# An antibody Fv against a MerR family regulator, step by step

The target is a MerR family transcriptional regulator from Clostridioides difficile, possibly one domain of it. Proteins of this family are bacterial transcription factors that bind DNA. The binder is an antibody Fv, a heavy-chain and a light-chain variable domain. Nobody has measured binding here: every structure and every outcome below comes from computation.

Target sequence: MEKQYFTTGEFAKLCGISKQTLIFYDKIGIFSPEYKDKNNYRYYSVYQYDTLDILQSLREIGMSLEEIKEYIQNRTPQLCVKMLKEEEKKIREKIKN

Starting design, heavy then light chain: VH: EVQLVESGGGLVQPGGSLRLSCAASGFDLYKSEMHWVRQAPGKGLEWVASIYPLFSYSSYADSVKGRFTISADTSKNTAYLQMNSLRAEDTAVYYCARERRYYLEYWGQGTLVTVSS VL: DIQMTQSPSSLSASVGDRVTITCRASQSILNLLAWYQQKPGKAPKLLIYSAIILQSGVPSRFSGSRSGTDFTLTISSLQPEDFATYYCQQSFSLLRTFGQGTKVEIK

Computed backbone of the complex, before any changes:
């Protein structure tokens, strides 16, 4: 198995965002690392890349961070990922037009 | 209906301090991200700082980090910018702005800060 | 920091001309870009958000477009009231940054 986890800096670079953004998203509860070690270092898995990509697409369609947080907190993880992908598809068609 | 009124600008000597206020009305400052943006005479816009009280979060441009502190008093619906160790290059009109969905939709009229001997 | 490179720094045009202003981001910022108009002695005014969407009350002669990290503001038929300085601003980062501005002068 290739690298299982990414540090905050590695994951930020992979996703094209800042480390400060990832730390902020964790602090406000909209996107958190899969685990933190004894020294509170954050570790993200490869599976979280798609989730973050969907979250950023919701920002693109104009959902506020507060709205994203409320949406995520009121849904199961599986349903939330499915619904986020459906909203992304819908908005991509809106922007194309 | 949404209004932002900046105050507290003036003339100050280098190394001095000044506190700017942004009195907000027509919306709940607690649930809003507020920004300070400055503009030196004849120059472009420069983002300075932001605060989002709901998320207990603030951020600063590198040019002011360590010298400026943004804060909010949600009971007075007012944001503040405490400016310490002022330099001549801090001379500018300071605008407060309310972000809505990532963009600065509402702006105050600005308050002038002049840092000069 | 995400650098926003705006061009031209200034231009002169006649009423009725088509004017194009460009803004390039130093990295991907998705569509999280705004255009502001600032008239002398006034606060900036939001014109376009999400790269292409007109703010309410903005005349339809204004339009925005995006190609990758290149963003464009177009005024299809310049009017006397469009004399102003125009700024792009990215909202992808918590640390917002503005372009340096484009001053539009009407002959």
């Amino acid at each position: 198995m290739e690298k299982q986890y990414f540090t905050t800096g590695e994951f930020a670079k992979l996703c094209g965002i800042s480390k400060q953004t990832l730390i902020f998203y964790d602090k406000i509860g909209i996107f958190s690392p899969e685990y933190k070690d004894k020294n509170n270092y954050r570790y993200y898995s490869v599976y979280q890349y798609d989730t973050l990509d969907i979250l950023q697409s919701l920002r693109e369609i104009g959902m506020s961070l507060e709205e994203i947080k409320e949406y995520i907190q009121n849904r199961t993880p599986q349903l939330c990922v499915k619904m986020l992908k459906e909203e992304e598809k819908k908005i991509r068609e809106k922007i194309k037009n | 209906e949404v209004q932002l009124v900046e105050s507290g600008g003036g003339l100050v000597q280098p190394g001095g301090s000044l506190r700017l206020s942004c009195a907000a009305s027509g919306f709940d400052l607690y649930k809003s991200e507020m920004h300070w943006v400055r503009q030196a005479p004849g120059k472009g816009l420069e983002w300075v700082a932001s605060i989002y009280p709901l998320f207990s979060y603030s951020s600063y441009a590198d040019s002011v980090k360590g010298r400026f502190t943004i804060s909010a008093d949600t009971s007075k619906n007012t944001a503040y910018l405490q400016m310490n160790s002022l330099r001549a290059e801090d001379t500018a009109v300071y605008y407060c702005a309310r972000e809505r969905r990532y963009y600065l939709e509402y702006w105050g009229q600005g308050t002038l800060v002049t840092v000069s001997s | 920091d995400i650098q926003m490179t705006q061009s031209p720094s200034s231009l002169s045009a006649s009423v009725g001309d088509r004017v194009t202003i460009t803004c390039r981001a130093s990295q991907s910022i998705l569509n999280l870009l705004a255009w502001y108009q600032q008239k002398p002695g006034k606060a900036p005014k939001l014109l376009i958000y999400s790269a292409i969407i007109l703010q309410s009350g903005v005349p339809s002669r204004f339009s925005g477009s995006r190609s990758g990290t290149d963003f464009t503001l177009t005024i299809s038929s310049l009017q006397p009231e469009d004399f102003a300085t125009y700024y792009c601003q990215q909202s992808f980062s918590l640390l917002r940054t503005f372009g340096q501005g484009t001053k539009v002068e009407i002959k």

Residues are numbered sequentially along each chain shown. H: and L: mark the binder's heavy and light chains; residues called the target's carry no prefix.

In the starting model, the binder sits across several target helices and the loops between them. On the heavy side, H:Phe55 packs on the target's Phe24, Ile28, Leu65 and Glu66, H:Tyr57 on Phe24, and H:Tyr102 on Arg59, Met63, Ser64 and Leu65. H:Arg101 forms a salt bridge with Glu67. On the light side, L:Leu30 and L:Asn31 lie against Glu60, which also pairs with L:Arg66, while L:Phe92 rests on Ile17 and L:Leu94 on Gln20 and Phe24.

Each step tries one replacement on the baseline, the best design so far.

1. Assess whether L:asparagine 31 to arginine, in CDR-L1, damages binding to the target. Prediction: it does; binding suffers. In the baseline, L:Asn31 holds the target's Glu60 through hydrogen bonds from both its backbone and its side chain, and packs on it. The arginine has no confidently modelled placement. Opposite charge alone would seem to favor arginine beside a glutamate, so the likelier problem is its much greater size. The baseline stays as it was.

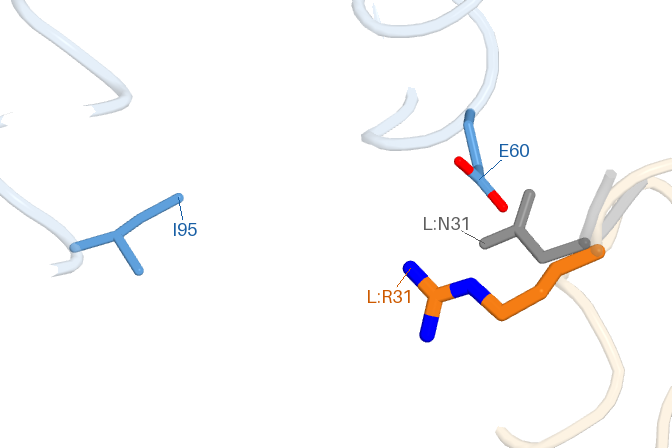
L:asparagine 31 to arginine, with the old side chain in gray, the new one in orange and the target's Glu60 and Ile95 in blue. Each close-up shows one of several predicted models, with close polar atoms joined by dashes; the text follows the consensus of the predictions, so the two can differ.

2. Is the L:leucine 30 to arginine variant, also in CDR-L1, worth pursuing for binding? Prediction: yes, it binds far better. L:Leu30 only packs on the target's Gln56 and Glu60. L:Arg30 keeps that packing and adds salt bridges with Asp53 and Glu60. Elsewhere, H:Tyr102 gains a hydrogen bond to the backbone of Leu65, and L:Phe92 now packs on Gln56. A positive charge facing two acids probably accounts for much of the gain. This variant becomes the baseline.

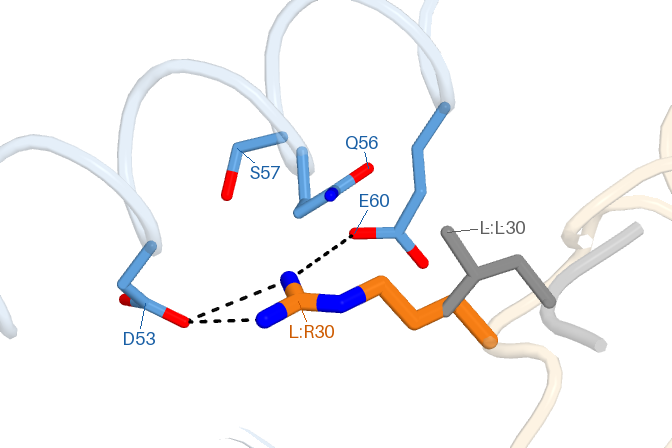
L:leucine 30 to arginine, shown with the target's Asp53, Gln56, Ser57 and Glu60.

3. Is the interaction with the target likely to be reinforced by H:tyrosine 102 to aspartate, in CDR-H3? Prediction: no, it is likely to be severely undermined. H:Tyr102 packs on the target's Arg59, Met63, Ser64 and Leu65 and hydrogen-bonds to the backbone of Met63 and Leu65. H:Asp102 keeps only Arg59, now as a salt bridge, and L:Arg66 loses its own salt bridge with Glu60. One new charge pair apparently cannot replace a broad aromatic contact. The baseline is unchanged.

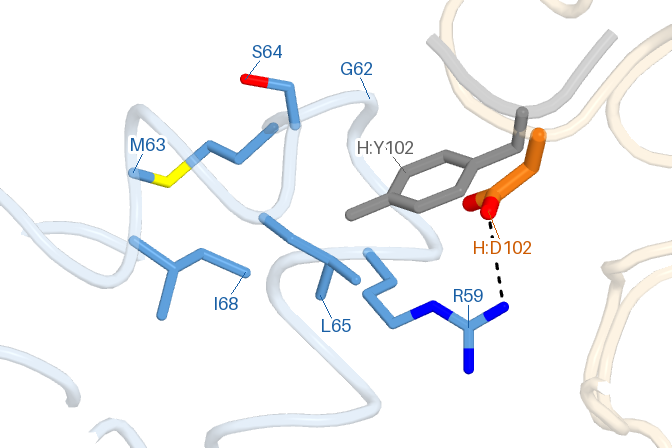
H:tyrosine 102 to aspartate, shown with the target's Arg59, Gly62, Met63, Ser64, Leu65 and Ile68.

4. Assess whether H:tyrosine 57 to arginine, in CDR-H2, damages binding to the target. Prediction: it does; binding suffers greatly. H:Tyr57 packs on the target's Phe24, ring to aromatic residue. The arginine cannot be placed with confidence. A plausible reason is that a charged, flexible chain is a poor substitute for an aromatic one against phenylalanine. The baseline is kept.

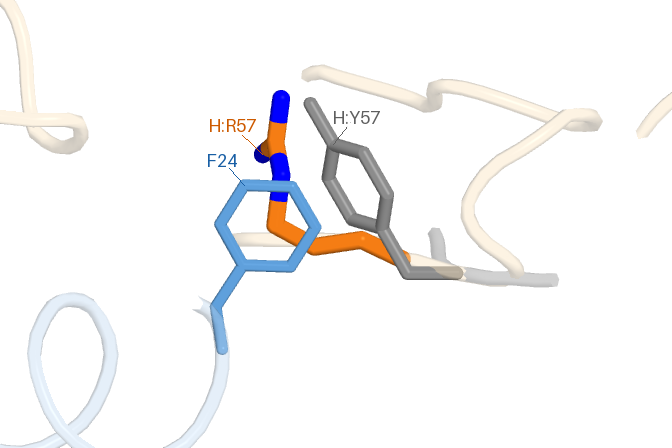
H:tyrosine 57 to arginine, shown with the target's Phe24.

5. Is the H:tyrosine 102 to lysine variant worth pursuing for binding? Prediction: no, it binds far worse. The tyrosine's packing on the target's Arg59, Met63, Ser64 and Leu65, and its hydrogen bonds to the backbone of Met63 and Leu65, have no dependable replacement, because the model does not settle on a position for the lysine. Lysine lacks the aromatic ring and would bring a positive charge towards Arg59, which probably makes matters worse. The baseline stands.

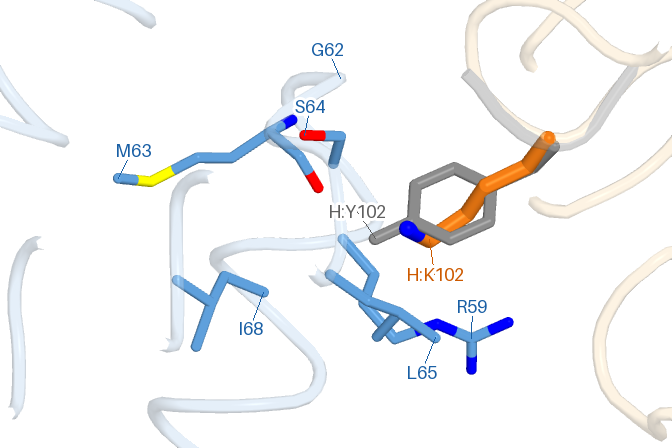
H:tyrosine 102 to lysine, with the variant laid onto the earlier design's pose, shown with the target's Arg59, Gly62, Met63, Ser64, Leu65 and Ile68.

6. Is the interaction with the target likely to be reinforced by L:asparagine 31 to phenylalanine? Prediction: no, it is likely to be badly undermined. L:Phe31 keeps the backbone hydrogen bond to the target's Glu60 and still packs there, but the side-chain hydrogen bond is gone. L:Leu32 gains packing on Glu60, while L:Arg66 loses its salt bridge with it. The likely cost is a large nonpolar side chain where a small polar one had served an acidic residue. The baseline does not change.

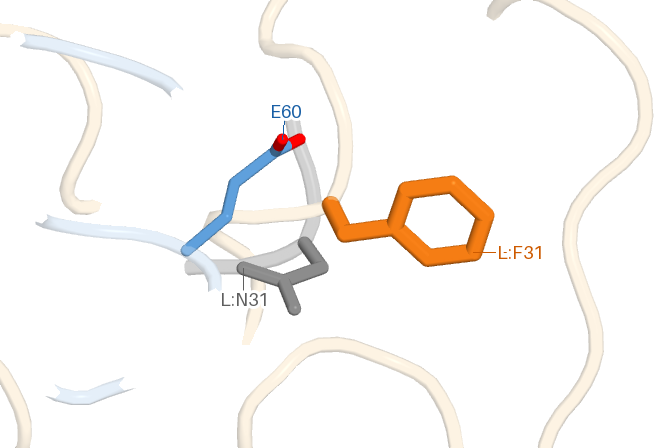
L:asparagine 31 to phenylalanine, shown with the target's Glu60.

7. Assess whether L:leucine 32 to tyrosine, in CDR-L1, damages binding to the target. Prediction: it does; binding suffers greatly. L:Leu32 packs on the target's Arg59, and the tyrosine finds no trustworthy position in the model. Its extra bulk may not fit, though with no reliable contacts to inspect this remains a guess. The previous baseline is retained.

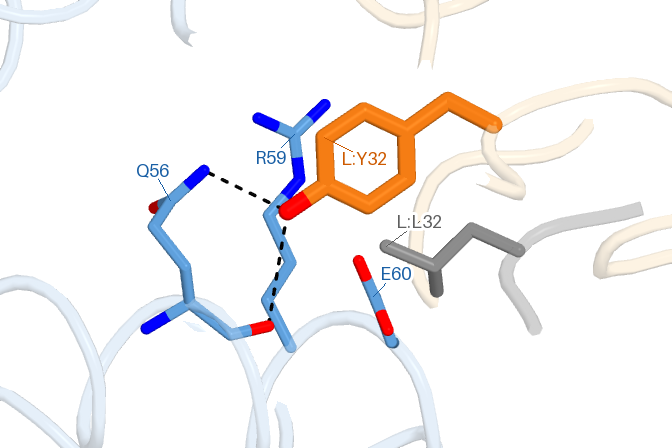
L:leucine 32 to tyrosine, shown with the target's Gln56, Arg59 and Glu60.

8. Is the L:phenylalanine 92 to tyrosine variant, in CDR-L3, worth pursuing for binding? Prediction: no, it binds worse. Yet L:Tyr92 retains every listed contact of the phenylalanine: packing on the target's Ile17 and Gln56, and a backbone hydrogen bond to Arg59. H:Tyr57 even gains packing on Lys27. The contacts do not explain the decline. The baseline remains in place.

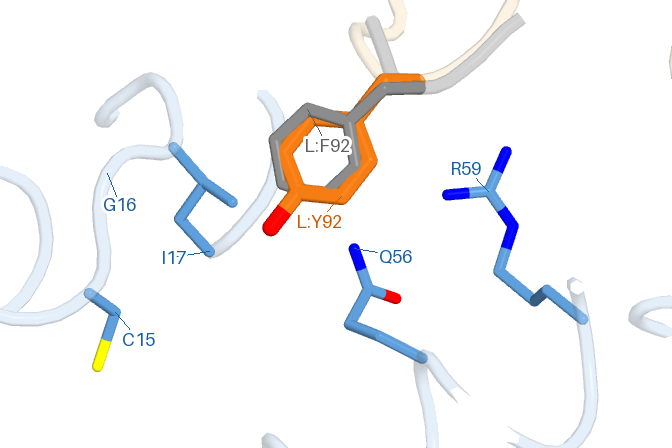
L:phenylalanine 92 to tyrosine, shown with the target's Cys15, Gly16, Ile17, Gln56 and Arg59.

9. Is the interaction with the target likely to be reinforced by H:tyrosine 57 to phenylalanine? Prediction: no, it is likely left about as it is. The tyrosine packs on the target's Phe24; H:Phe57 packs there too and also on Ile23 and Lys27. The ring is preserved and only the hydroxyl is lost, which suggests that the ring does most of the work here. With no clear gain, the baseline keeps its tyrosine.

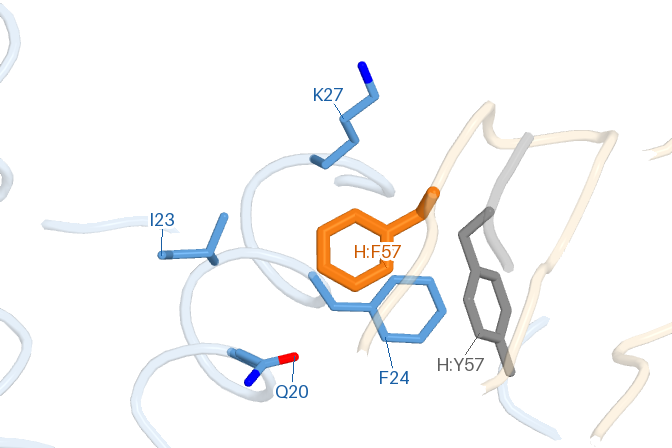
H:tyrosine 57 to phenylalanine, shown with the target's Gln20, Ile23, Phe24 and Lys27.

10. Assess whether L:leucine 94 to alanine, in CDR-L3, damages binding to the target. Prediction: it does; binding suffers greatly. L:Leu94 packs on the target's Thr21 and Phe24. L:Ala94 loses that packing and has only a backbone hydrogen bond to Thr21, while H:Tyr102 no longer packs on Ser64. Alanine is probably too small to cover the nonpolar surface that leucine fills. The baseline is not replaced.

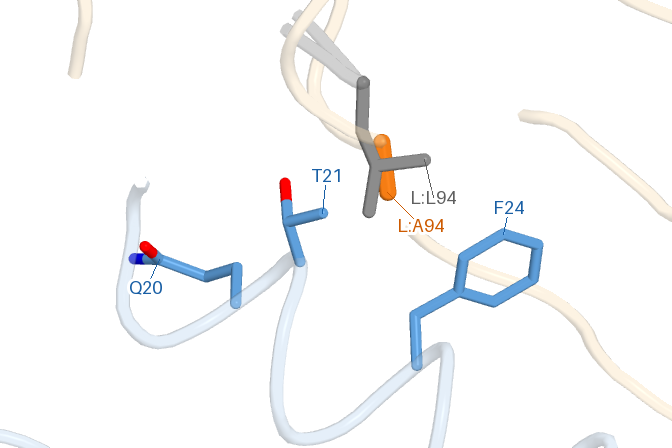
L:leucine 94 to alanine, shown with the target's Gln20, Thr21 and Phe24.

11. Is the H:tyrosine 57 to isoleucine variant worth pursuing for binding? Prediction: no, it binds worse. H:Ile57 still packs on the target's Phe24 and adds Lys27, and L:Phe92 gains packing on Gly16, but H:Phe55 loses its contact with Phe24. Greasiness alone seems insufficient at this position; the missing aromatic ring is the likely difference. The baseline carries on unchanged.

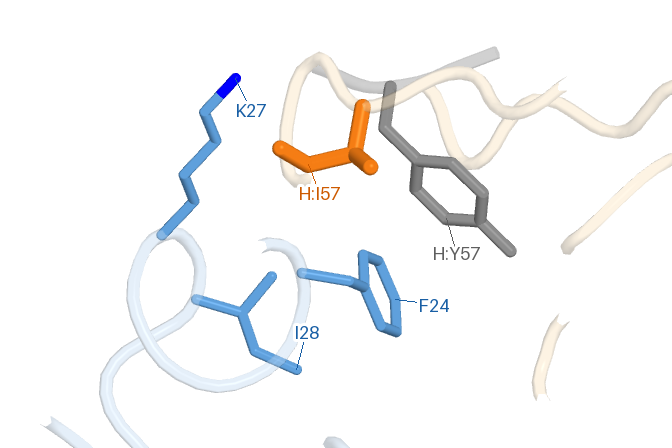
H:tyrosine 57 to isoleucine, shown with the target's Phe24, Lys27 and Ile28.

12. Is the interaction with the target likely to be reinforced by L:phenylalanine 92 to leucine? Prediction: no, it is likely left about as it is. L:Leu92 gives up packing on the target's Gln56 but keeps Ile17 and the backbone hydrogen bond to Arg59, and H:Tyr57 gains packing on Lys27. Another nonpolar side chain apparently serves nearly as well against Ile17. The baseline keeps its phenylalanine.

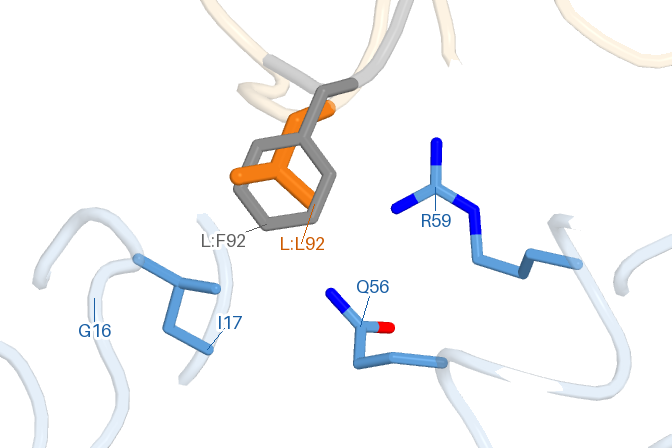
L:phenylalanine 92 to leucine, shown with the target's Gly16, Ile17, Gln56 and Arg59.

13. Assess whether H:phenylalanine 55 to tyrosine, in CDR-H2, damages binding to the target. Prediction: it doesn't; binding improves. H:Phe55 packs on the target's Phe24, Ile28, Leu65 and Glu66, whereas H:Tyr55 packs only on Ile28. Nearby, H:Tyr52 gains a hydrogen bond to Glu66 and H:Tyr57 gains packing on Lys27. Those neighboring gains may outweigh the lost packing, but the contacts explain the result only in part. This variant becomes the baseline.

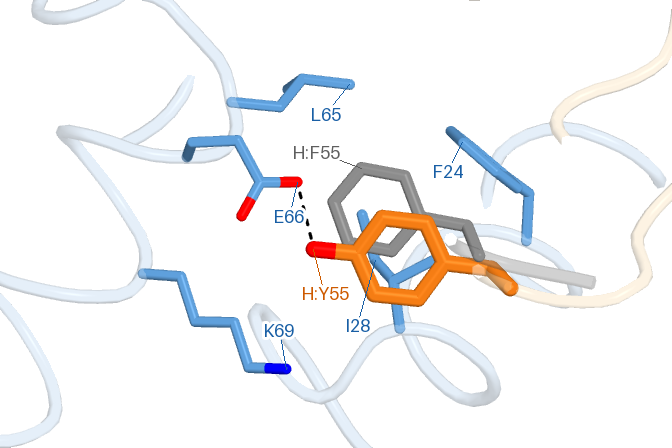
H:phenylalanine 55 to tyrosine, shown with the target's Phe24, Ile28, Leu65, Glu66 and Lys69.

14. Is the L:arginine 30 to asparagine variant worth pursuing for binding? Prediction: no, it binds far worse. L:Arg30 has salt bridges with the target's Asp53 and Glu60, a hydrogen bond to Ser57, and packing on Gln56 and Glu60. L:Asn30 keeps only the packing on Glu60. New hydrogen bonds elsewhere, from H:Tyr60 to Gln20, L:Phe92 to Gln56 and L:Ser93 to Ser18, do not make up the difference. Asparagine is polar but shorter and uncharged, so it likely cannot satisfy the two acids. The baseline keeps its arginine.

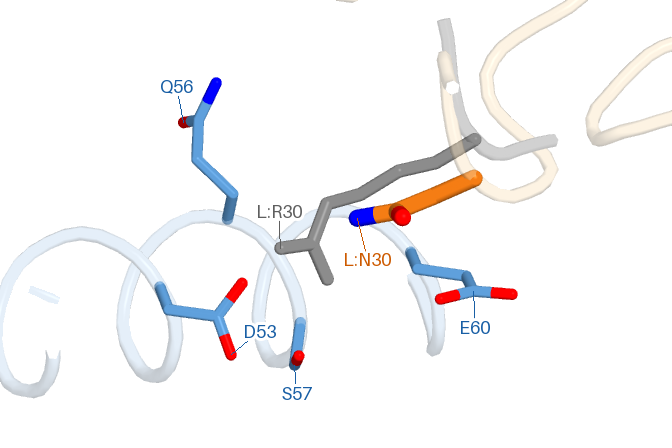
L:arginine 30 to asparagine, shown with the target's Asp53, Gln56, Ser57 and Glu60.

15. Is the interaction with the target likely to be reinforced by L:leucine 95 to isoleucine, in CDR-L3? Prediction: no, it is likely left about as it is. L:Leu95 packs on the target's Ser18, and L:Ile95 packs on Gln20 instead. The two side chains are alike in size and polarity, which fits one modest contact being traded for another. The baseline stays with leucine.

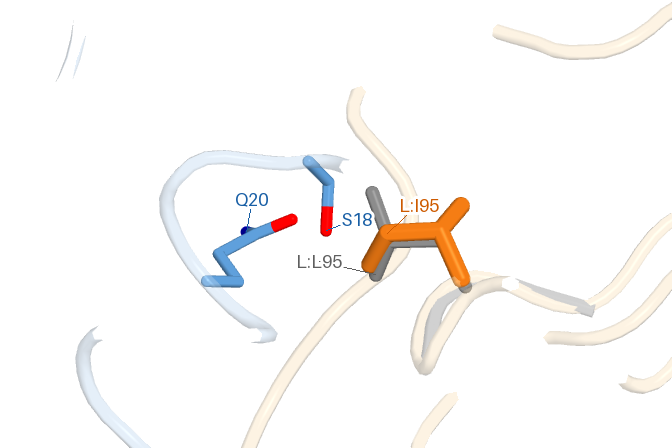
L:leucine 95 to isoleucine, shown with the target's Ser18 and Gln20.

16. Assess whether L:serine 93 to aspartate, in CDR-L3, damages binding to the target. Prediction: it doesn't; binding improves. L:Ser93 has a hydrogen bond to the target's Ser18. L:Asp93 bonds to both the side chain and the backbone of Ser18, adds Thr21, and packs on Ile17 and Ser18. Elsewhere, H:Tyr55 gains a hydrogen bond to Lys69 and L:Leu95 packs on Gln20. The longer, charged side chain probably engages these polar residues more fully. This variant becomes the baseline.

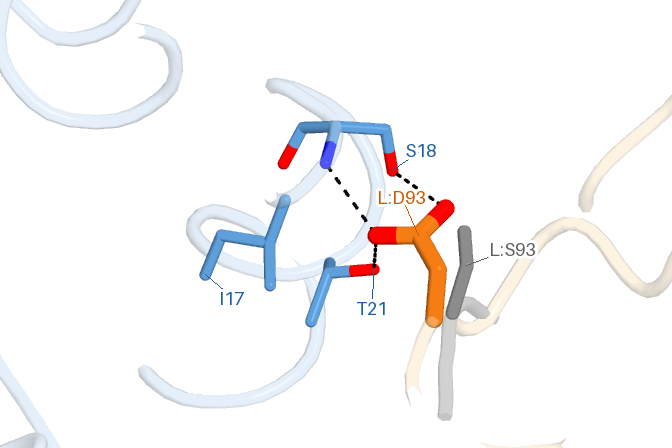
L:serine 93 to aspartate, shown with the target's Ile17, Ser18 and Thr21.

17. Is the H:tyrosine 102 to isoleucine variant worth pursuing for binding? Prediction: no, it binds far worse. The tyrosine's packing on the target's Arg59, Met63, Ser64 and Leu65 shrinks to a marginal touch on Arg59, and both backbone hydrogen bonds, to Met63 and Leu65, vanish. H:Tyr57 also loses Ile23, and H:Arg101 loses Ser64. Isoleucine is nonpolar but smaller, with neither a ring nor a hydroxyl, so it likely cannot span this surface. The baseline holds.

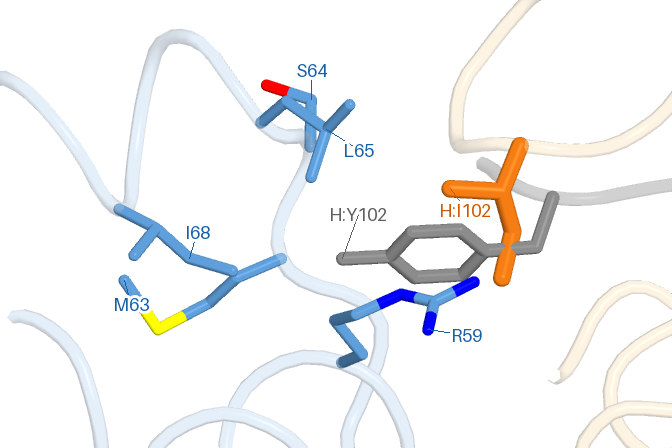
H:tyrosine 102 to isoleucine, shown with the target's Arg59, Met63, Ser64, Leu65 and Ile68.

The best design overall is therefore the one from step 16, carrying L:Arg30, H:Tyr55 and L:Asp93. It is predicted to bind far better than the starting design, and its modelled interface is confident.

Final design, heavy then light chain: VH: EVQLVESGGGLVQPGGSLRLSCAASGFDLYKSEMHWVRQAPGKGLEWVASIYPLYSYSSYADSVKGRFTISADTSKNTAYLQMNSLRAEDTAVYYCARERRYYLEYWGQGTLVTVSS VL: DIQMTQSPSSLSASVGDRVTITCRASQSIRNLLAWYQQKPGKAPKLLIYSAIILQSGVPSRFSGSRSGTDFTLTISSLQPEDFATYYCQQSFDLLRTFGQGTKVEIK

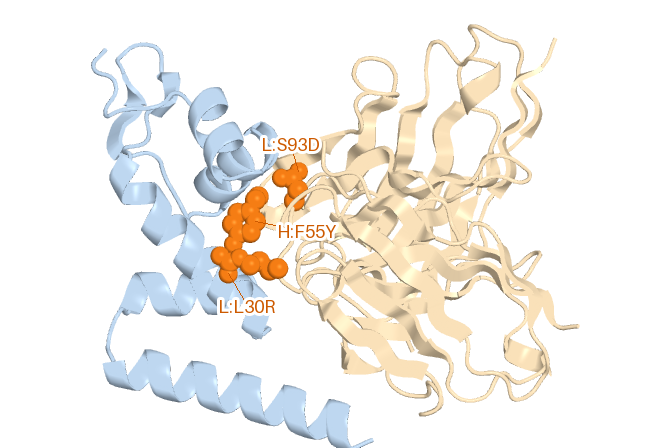
The whole final complex, with the target in pale blue, the binder in pale orange and the side chains that differ from the start as orange spheres.

What does this target want from a binder? The predictions favor an aromatic, hydrogen-bonding side chain at H:102, against Arg59, Met63, Ser64 and Leu65: aspartate, lysine and isoleucine all fare far worse there. H:57 wants an aromatic ring over Phe24; tyrosine and phenylalanine score alike, while isoleucine and especially arginine should be avoided. At H:55 tyrosine is favored over phenylalanine, for reasons only partly visible.

On the light chain, L:30 wants a long positive side chain for Asp53 and Glu60; neither leucine nor asparagine matches arginine. Next to it, L:31 is best left as asparagine, since arginine and phenylalanine both lose ground, and L:32 as leucine rather than tyrosine. L:94 needs more nonpolar bulk than alanine offers, to cover Thr21 and Phe24. L:93 favors aspartate, which can hydrogen-bond with Ser18 and Thr21. L:92 accepts phenylalanine or leucine but not, for unclear reasons, tyrosine, and L:95 accepts leucine or isoleucine.

In short, the predictions favor positive charge facing the target's acidic patch, aromatic rings on its nonpolar surface, and caution about enlarging side chains that already fit closely.